Scientist: The target is an aldo/keto reductase from Nodularia spumigena.

Target sequence: SVFTYLYTPLIFFVYLLTPFDVIQNSYSFHNRRFEDELAEVCLYENVSLVAYAPLSGGVLTGKYTQSQQSHNFRFNYYSQGELRQKSIASRYVNHKTLESALLFCEIAQREEIPPAALALAWNLQHDYLASSLIGISNPQQLDDIAYLDNYEISEEALSSLEAISKEIPYPMEHGF

Starting minibinder: MRIIKIKNKKGDYFYVLIPKKKEKEKKVFKALVEQFGLPLSYEEFKKKKKVLYKDEDKTIEVLI

Predicted starting complex, target first:
Amino acid sequence: SVFTYLYTPLIFFVYLLTPFDVIQNSYSFHNRRFEDELAEVCLYENVSLVAYAPLSGGVLTGKYTQSQQSHNFRFNYYSQGELRQKSIASRYVNHKTLESALLFCEIAQREEIPPAALALAWNLQHDYLASSLIGISNPQQLDDIAYLDNYEISEEALSSLEAISKEIPYPMEHGF
Amino acid sequence: MRIIKIKNKKGDYFYVLIPKKKEKEKKVFKALVEQFGLPLSYEEFKKKKKVLYKDEDKTIEVLI
Repeated sequence: SVFTYLYTPLIFFVYLLTPFDVIQNSYSFHNRRFEDELAEVCLYENVSLVAYAPLSGGVLTGKYTQSQQSHNFRFNYYSQGELRQKSIASRYVNHKTLESALLFCEIAQREEIPPAALALAWNLQHDYLASSLIGISNPQQLDDIAYLDNYEISEEALSSLEAISKEIPYPMEHGF
Repeated sequence: MRIIKIKNKKGDYFYVLIPKKKEKEKKVFKALVEQFGLPLSYEEFKKKKKVLYKDEDKTIEVLI
């Protein structure tokens, strides 16, 4: 049988309840906490991840490392806002996430694909991932994501990305 | 691969990437139906058309 959960935090009593098909959680190259414990449980229970923020609010596209930036970029706007918005902005945009994003974008350039496509391809190559929820604010982002139809992430790209993660683990946690 | 846009009456929206693997696609479909209470069958979900579902409260359309 199937239980319907209220839209509240998912509690891992999965061993005592009927199985879920999916779990929703934040997951990106910059936020890999799902891998600590949940990914293994999900694989064992045949539960798949629907990831939030696969581009880390756009940070992984390199837009916050550029010399020209828009006030309308979400975290530039948030940094001028109230304390909660400033706190959110500093998690997503700080010296470690920017350093990581720069390296990430260099790998995308070598792979000859847009960084948005690399970020999604990196998520999608994990066995536990079913889907990603994506923020799209302009038509170019759709064109960039379309590269996924003809792209399989290379072993070289995966190795280079892991090297970034080893040097800069959990870059979003420097504000907590 | 497909990307769908789900928009509600209040103007809130998000985009969902639909995976190529049928097993994963079915999981995503089931989650969407349950989360939004959709009277949408899997066969209708798979159809090649721009608008997969529309009522007074929400619209689901295919972008690519």

Colleague: All the structures and binding effects we discuss are predicted by computation, not measured in a laboratory.

Scientist: Is mutating the binder's lysine 30 to proline favourable or unfavourable for binding?

Colleague: Strongly unfavourable, by prediction. Lys30 sits in the binder's first helix and forms a salt bridge with target Asp21. With proline, the binder can't be placed reliably on the target. Proline lacks the backbone hydrogen a helix needs, so the damage may reach well beyond the lost charge. The starting sequence remains the working design.

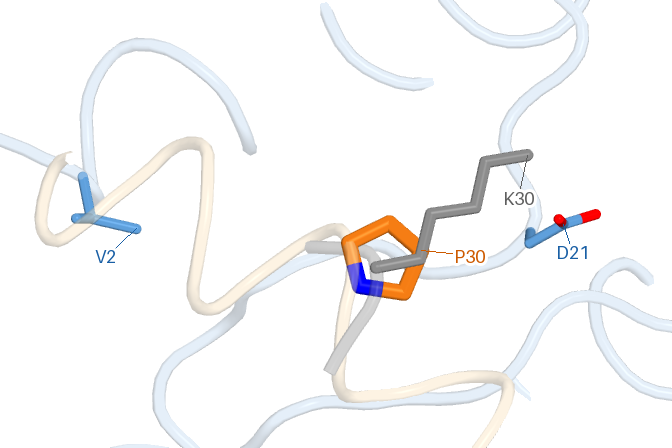
Binder lysine 30 to proline, with the old side chain in gray, the new one in orange, and target Val2 and Asp21 in blue. Only one of the repeated predictions is pictured each time, with dashes for its possible hydrogen bonds; the description keeps to bonds found in a majority of the models.

Scientist: Any binding benefit from tyrosine 13 to phenylalanine, glutamate 34 to asparagine and glutamine 35 to aspartate together?

Colleague: No predicted benefit or harm, so they aren't kept. Binder positions 13 and 34 lose marginal contacts with target Ile136 and Val2, respectively. Position 35 trades a hydrogen bond to target Gln24 for packing against Val2 and Phe3, which may compensate.

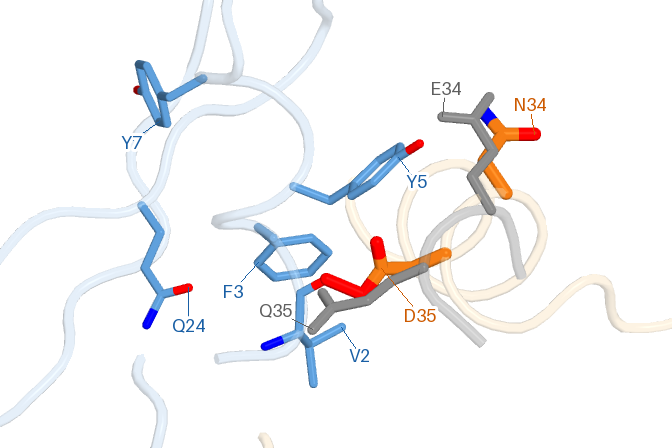
Binder glutamine 35 to aspartate and glutamate 34 to asparagine, with target Val2, Phe3 and Gln24.

Scientist: If we change phenylalanine 14 to threonine, do we lose affinity?

Colleague: No, modelled affinity holds. Phe14, on the binder's second strand, rests against target Leu133, which the smaller threonine only grazes. The ring seems dispensable, but with no gain, Phe14 stays.

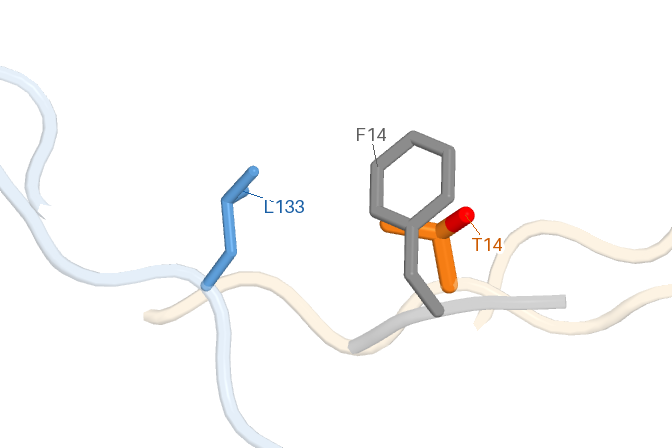
Binder phenylalanine 14 to threonine, with target Leu133.

Scientist: Does the leucine 63 to isoleucine variant bind less or more avidly than the working design?

Colleague: More avidly, as computed, and it becomes the working design. Either side chain lies against target Leu142. Binder Tyr13 gains a hydrogen bond to the target's Ile136 backbone, binder Tyr15 swaps packing on target Ile134 for Leu142, and binder Leu17 leaves target Leu124. Isoleucine branches near the backbone and suits strands, so it may steady the binder's fourth strand.

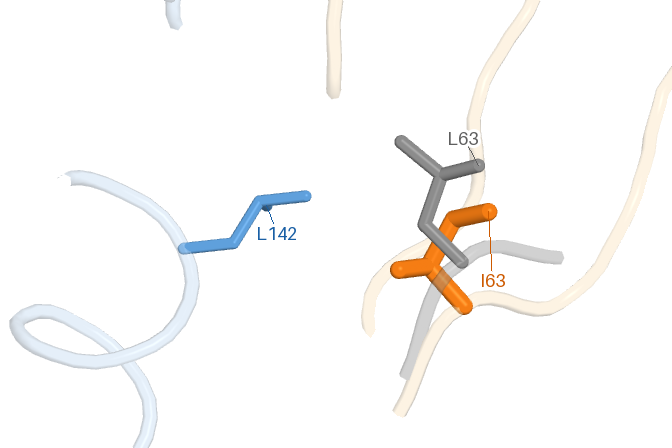
Binder leucine 63 to isoleucine, with target Leu142.

Scientist: Does the serine 41 to threonine variant lose affinity?

Colleague: No, predicted affinity is preserved. Neither residue makes lasting contact with the target from this binder loop, and serine stays.

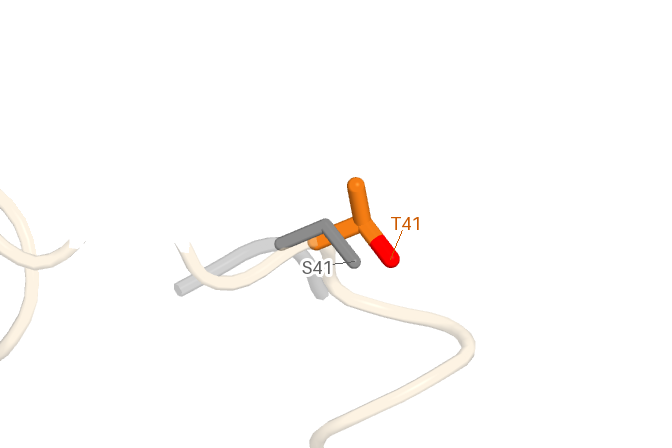
Binder serine 41 to threonine, with no target residue near enough to draw.

Scientist: Take valine 16 to histidine, leucine 17 to tyrosine and glutamate 23 to leucine. Favourable or unfavourable?

Colleague: Very unfavourable in the prediction, with no dependable bound arrangement, so they're dropped. Binder Val16 had packed against target Leu133. Binder Leu17 had lain against target Leu120 and Ile134, its backbone bonded to Ser131 and Ser132. Binder Glu23 had no stable partner. Larger, more polar rings may fit poorly on that hydrophobic surface, though this trial can't single out a mutation.

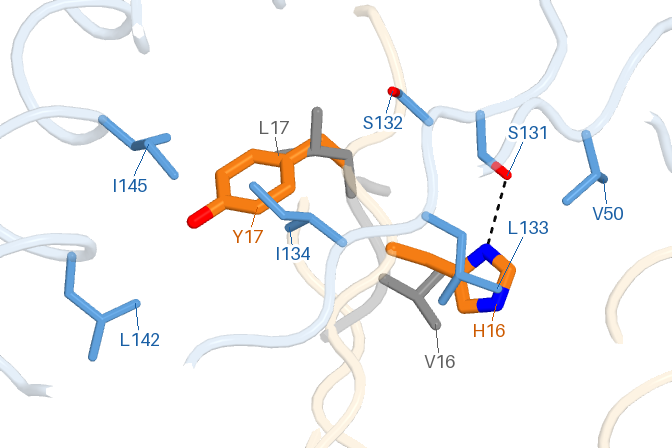
Binder leucine 17 to tyrosine and valine 16 to histidine, with target Ser131, Ser132, Leu133 and Ile134.

Scientist: Any benefit from glutamate 23 to leucine with valine 28 to leucine?

Colleague: None. The pair is a large predicted liability and is discarded. In the binder's helix, position 23 still has no stable partner, and 28 still meets target Ala130. Despite new packing around target Leu124, binder Leu17 and Lys24 lose hydrogen bonds to target Ser131 and Asp127, respectively. The longer Leu28 may nudge the helix outward, but Leu23 could also be responsible.

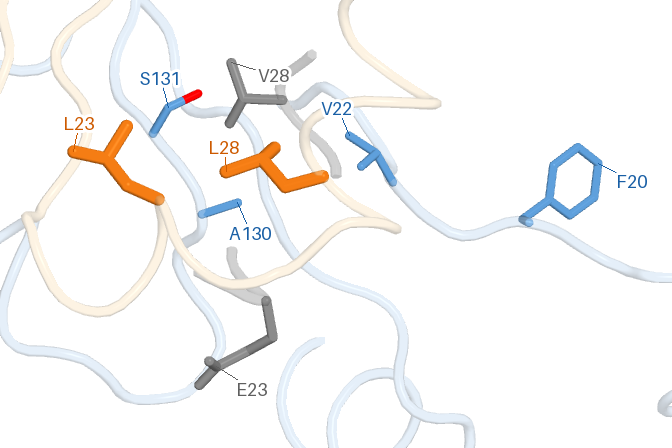
Binder valine 28 to leucine and glutamate 23 to leucine, with target Phe20, Val22, Ala130 and Ser131.

Scientist: If we mutate glutamate 23 to aspartate, does affinity fall?

Colleague: No, it's expected to hold. The charge is unchanged, and neither side chain engages the target consistently. We keep Glu23.

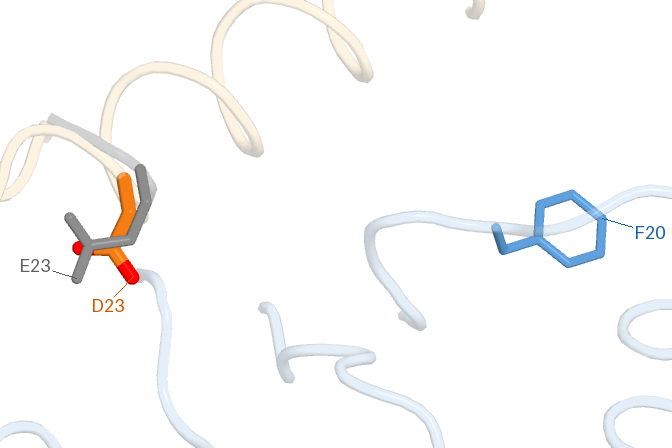
Binder glutamate 23 to aspartate, with target Phe20.

Scientist: With proline 19 to methionine and isoleucine 64 to leucine, is binding weaker or tighter?

Colleague: Tighter, as modelled, and both are carried forward. Neither new residue has a steady partner, whereas binder Pro19 grazed target Ala130 and binder Ile64 packed against target Ala146. The binder shifts, however: its Phe14 now pairs backbone to backbone with target Ile136, while its Tyr15 gives up pairing with target Ile134. Removing proline may let the second strand realign, though the mutations aren't tested separately here.

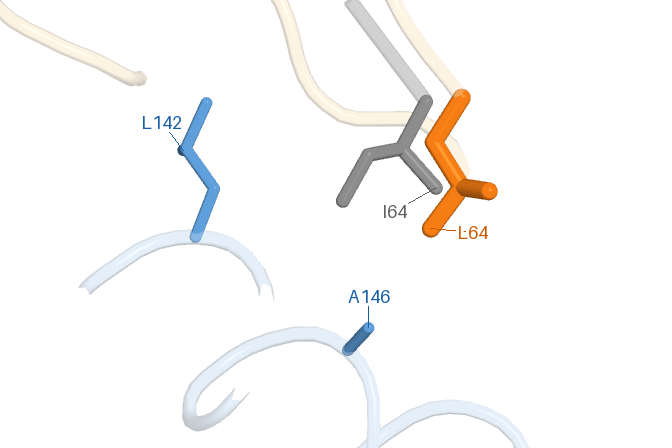
Binder isoleucine 64 to leucine, with target Leu142 and Ala146.

Scientist: Does combining arginine 2 to leucine, alanine 31 to leucine and phenylalanine 36 to tyrosine cost affinity?

Colleague: No, predicted affinity rises, and all three join the working design. Binder Ala31 touched target Val22, while Leu31 reaches target Val2, Gln24 and Val50, plausibly filling space beside the helix. Binder Leu2 has no stable contact, and Tyr36 just brushes target Leu133. Among other changes, binder Ile18 swaps target Ile134 for Ile145, and binder Lys21 bonds to the target's Gln125 backbone. The credit belongs to the set.

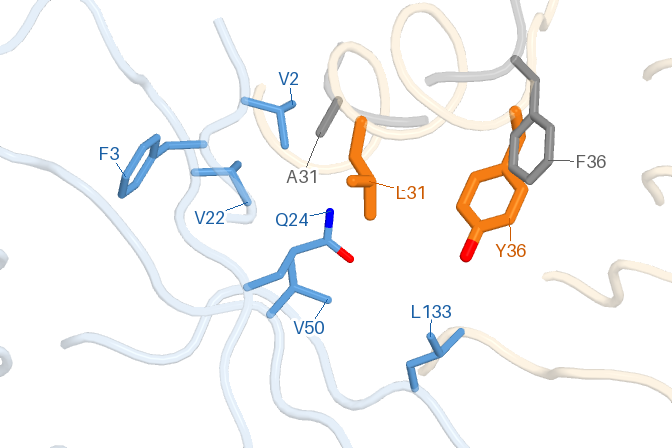
Binder alanine 31 to leucine and phenylalanine 36 to tyrosine, with target Val2, Val22, Gln24, Val50 and Leu133.

Scientist: Is a trial of glycine 11 to asparagine, phenylalanine 14 to threonine and glutamate 56 to aspartate favourable or unfavourable?

Colleague: Neither; the prediction is neutral, and nothing is adopted. Binder loop positions 11 and 56 make no lasting contact. Thr14 loses target Leu142 but keeps both packing and backbone pairing with target Ile136, which may matter more.

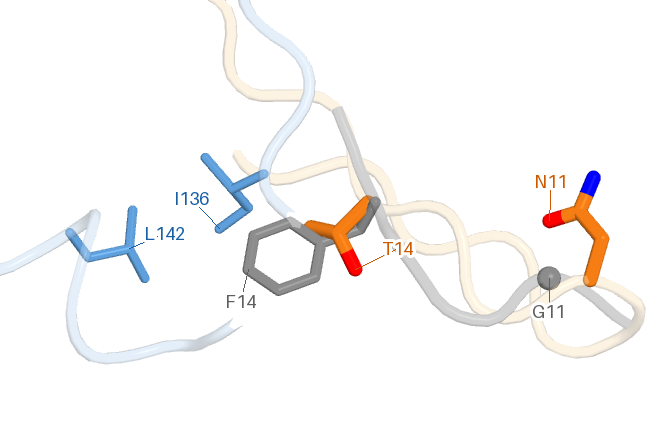
Binder phenylalanine 14 to threonine and glycine 11 to asparagine, with target Ile136 and Leu142.

Scientist: Any benefit from isoleucine 18 to alanine, lysine 21 to proline and glutamine 35 to leucine?

Colleague: None. Computed binding is far worse, so we leave them. Binder Ile18 had nestled against target Leu120 and Ile145, its backbone bonded to Ser131 and Ser132; alanine hardly reaches the surface. Proline removes binder Lys21's salt bridge to target Asp127 and its bonds to the Gln125 and His126 backbone. Binder Leu35 can't keep the hydrogen bond to target Gln24. The binder also slips toward its earlier strand pairing. Any of these losses could contribute.

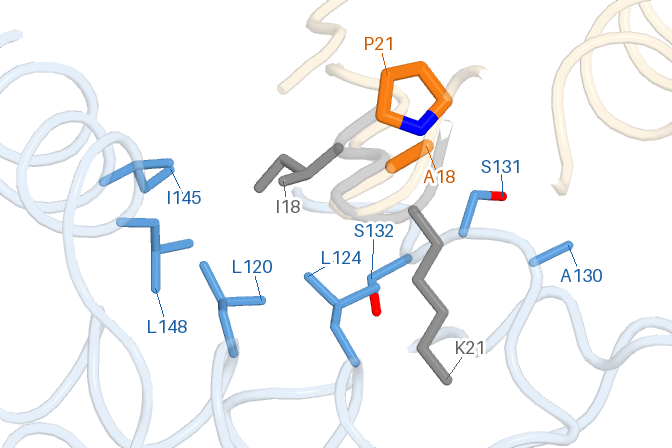
Binder isoleucine 18 to alanine and lysine 21 to proline, with target Leu120, Ser131, Ser132 and Ile145.

Scientist: If we change lysine 30 to histidine, do we lose affinity?

Colleague: No, predicted affinity is kept, although the salt bridge and packing with target Asp21 disappear. That suggests proline's trouble here came from distorting the helix. Lys30 stays.

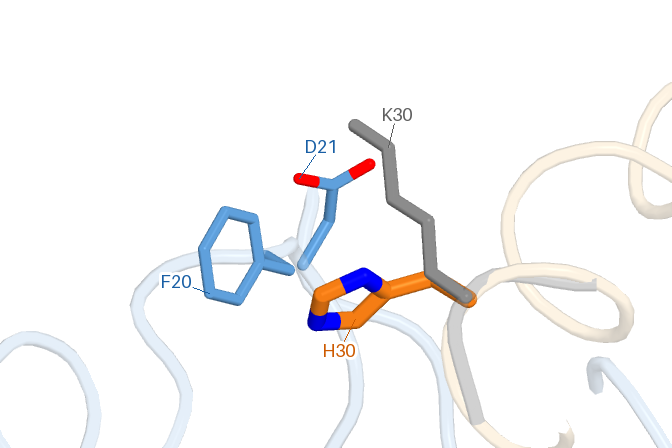
Binder lysine 30 to histidine, with target Phe20 and Asp21.

Scientist: Does phenylalanine 14 to isoleucine with proline 39 to lysine bind less or more avidly?

Colleague: About equally, as modelled, so neither is kept. Like threonine, binder Ile14 holds target Ile136 and lets go of Leu142. Binder loop position 39 has no steady partner either way.

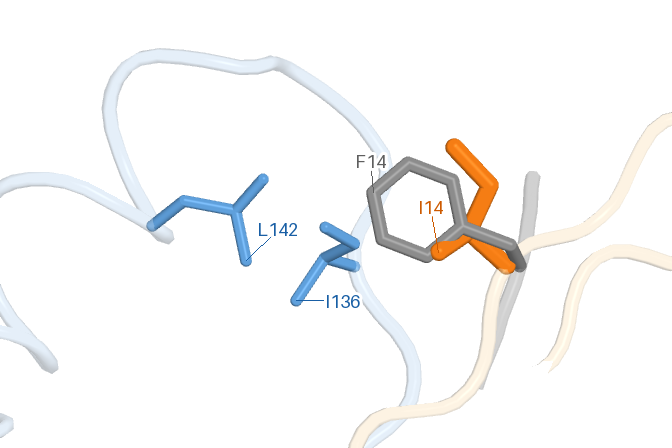
Binder phenylalanine 14 to isoleucine, with target Ile136 and Leu142.

Scientist: Does a variant with methionine 1 to asparagine, lysine 21 to glutamine and glutamate 34 to phenylalanine lose affinity?

Colleague: Yes, a large loss is predicted, and it's set aside. Binder position 1 trades packing against target Leu148 and Asp149 for a hydrogen bond to the Leu148 backbone. Uncharged binder Gln21 loses the salt bridge to target Asp127 and the neighbouring backbone bonds. Binder Phe34 loses glutamate's hold on target Ser1 and Val2. Lys21 has now been replaced in two steep declines, which is suggestive, but never alone.

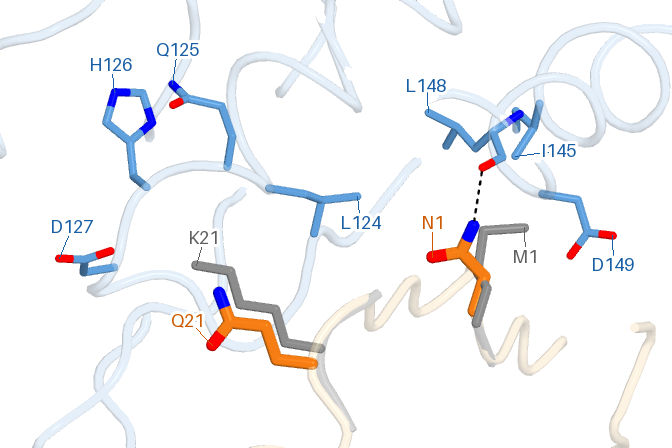
Binder lysine 21 to glutamine and methionine 1 to asparagine, with target Gln125, His126, Asp127, Leu148 and Asp149.

Scientist: Is isoleucine 3 to valine with leucine 64 to isoleucine favourable or unfavourable?

Colleague: Neither, by prediction, and the working design stands. Binder position 3 skims target Ile145 either way, while 64 exchanges packing against target Asp149 for a faint touch on Ala146. Since restoring Ile64 seems harmless, the earlier gain more likely came from replacing Pro19.

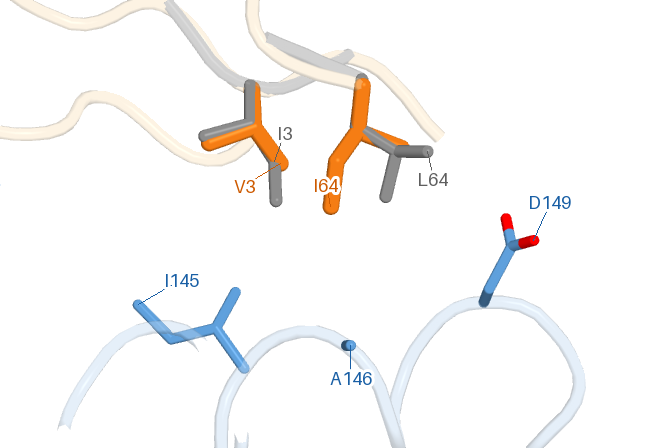
Binder leucine 64 to isoleucine and isoleucine 3 to valine, with target Ile145, Ala146 and Asp149.

Scientist: Any benefit from lysine 30 to arginine?

Colleague: No computed benefit, and no harm. Arginine is also long and positive, and it preserves the packing and salt bridge with target Asp21. We retain lysine.

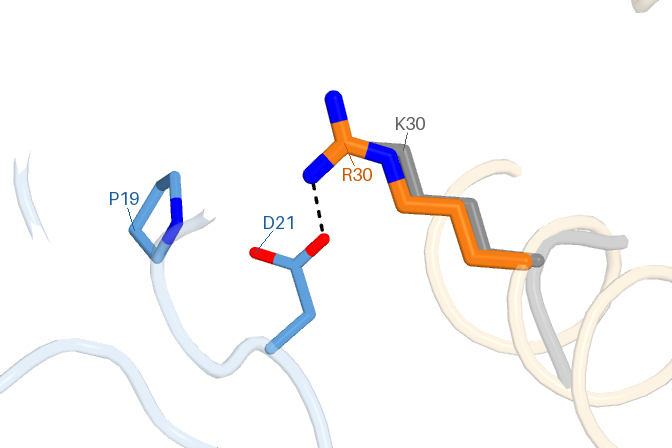
Binder lysine 30 to arginine, with target Pro19 and Asp21.

Scientist: If we change phenylalanine 14 to threonine and glutamine 35 to asparagine, do we lose affinity?

Colleague: No, it's expected to stay level, and neither is adopted. Binder Thr14 again pairs with target Ile136. The shorter binder Asn35 loses the hydrogen bond to target Gln24, so that bond appears optional.

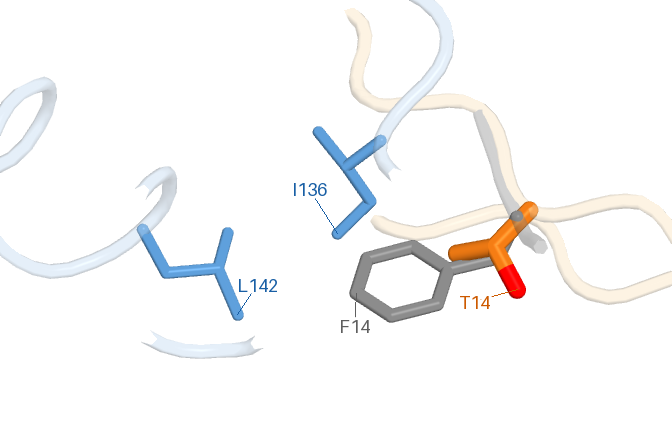
Binder phenylalanine 14 to threonine, with target Ile136 and Leu142.

Scientist: Which design is best overall?

Colleague: The one combining leucine 63 to isoleucine, proline 19 to methionine, isoleucine 64 to leucine, arginine 2 to leucine, alanine 31 to leucine and phenylalanine 36 to tyrosine. It's predicted to bind far better than the start, with a confidently modelled interface.

Its sequence: MLIIKIKNKKGDYFYVLIMKKKEKEKKVFKLLVEQYGLPLSYEEFKKKKKVLYKDEDKTIEVIL

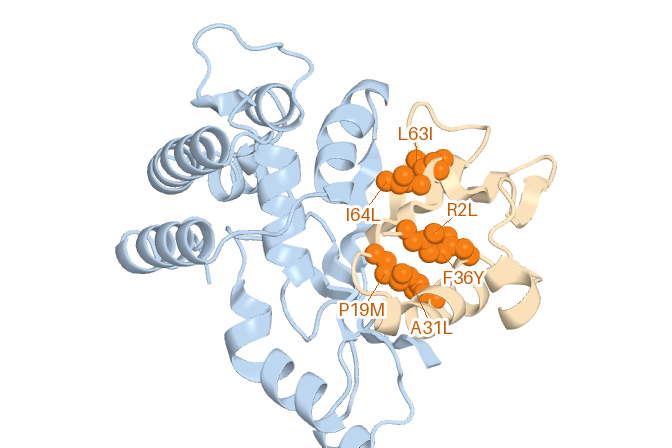
The final complex, with the target pale blue, the binder pale orange and side chains that differ from the start as orange spheres.

Scientist: What does this target want from a binder?

Colleague: The predictions favour a binder strand whose positions 14, 16 and 18 pair with the backbone of target Ile136, Ile134 and Ser132. Position 14 accepts phenylalanine, threonine or isoleucine, while hydrophobic Val16 and Ile18 cover target Ile134, Ile136, Leu120 and Ile145. Nearby, binder position 63 prefers isoleucine to leucine against target Leu142.

Along the binder's helix, the favoured design puts compact Val28 against target Ala130 and larger Leu31 against target Val2 and Val50. Polar contacts surround this packing: binder Lys20 and Lys21 form salt bridges with target Glu152 and Asp127, and binder Lys24 and Lys27 hydrogen bond to target Ser48. The polar contacts of binder positions 30 and 35 look expendable.

The predictions argue against proline within the helix, and probably at strand position 19. With less certainty, because these mutations came in groups, they also discourage polar rings at 16 and 17, leucines at 23 and 28, trimming Ile18, and giving up the contacts of Met1, Lys21 and Glu34.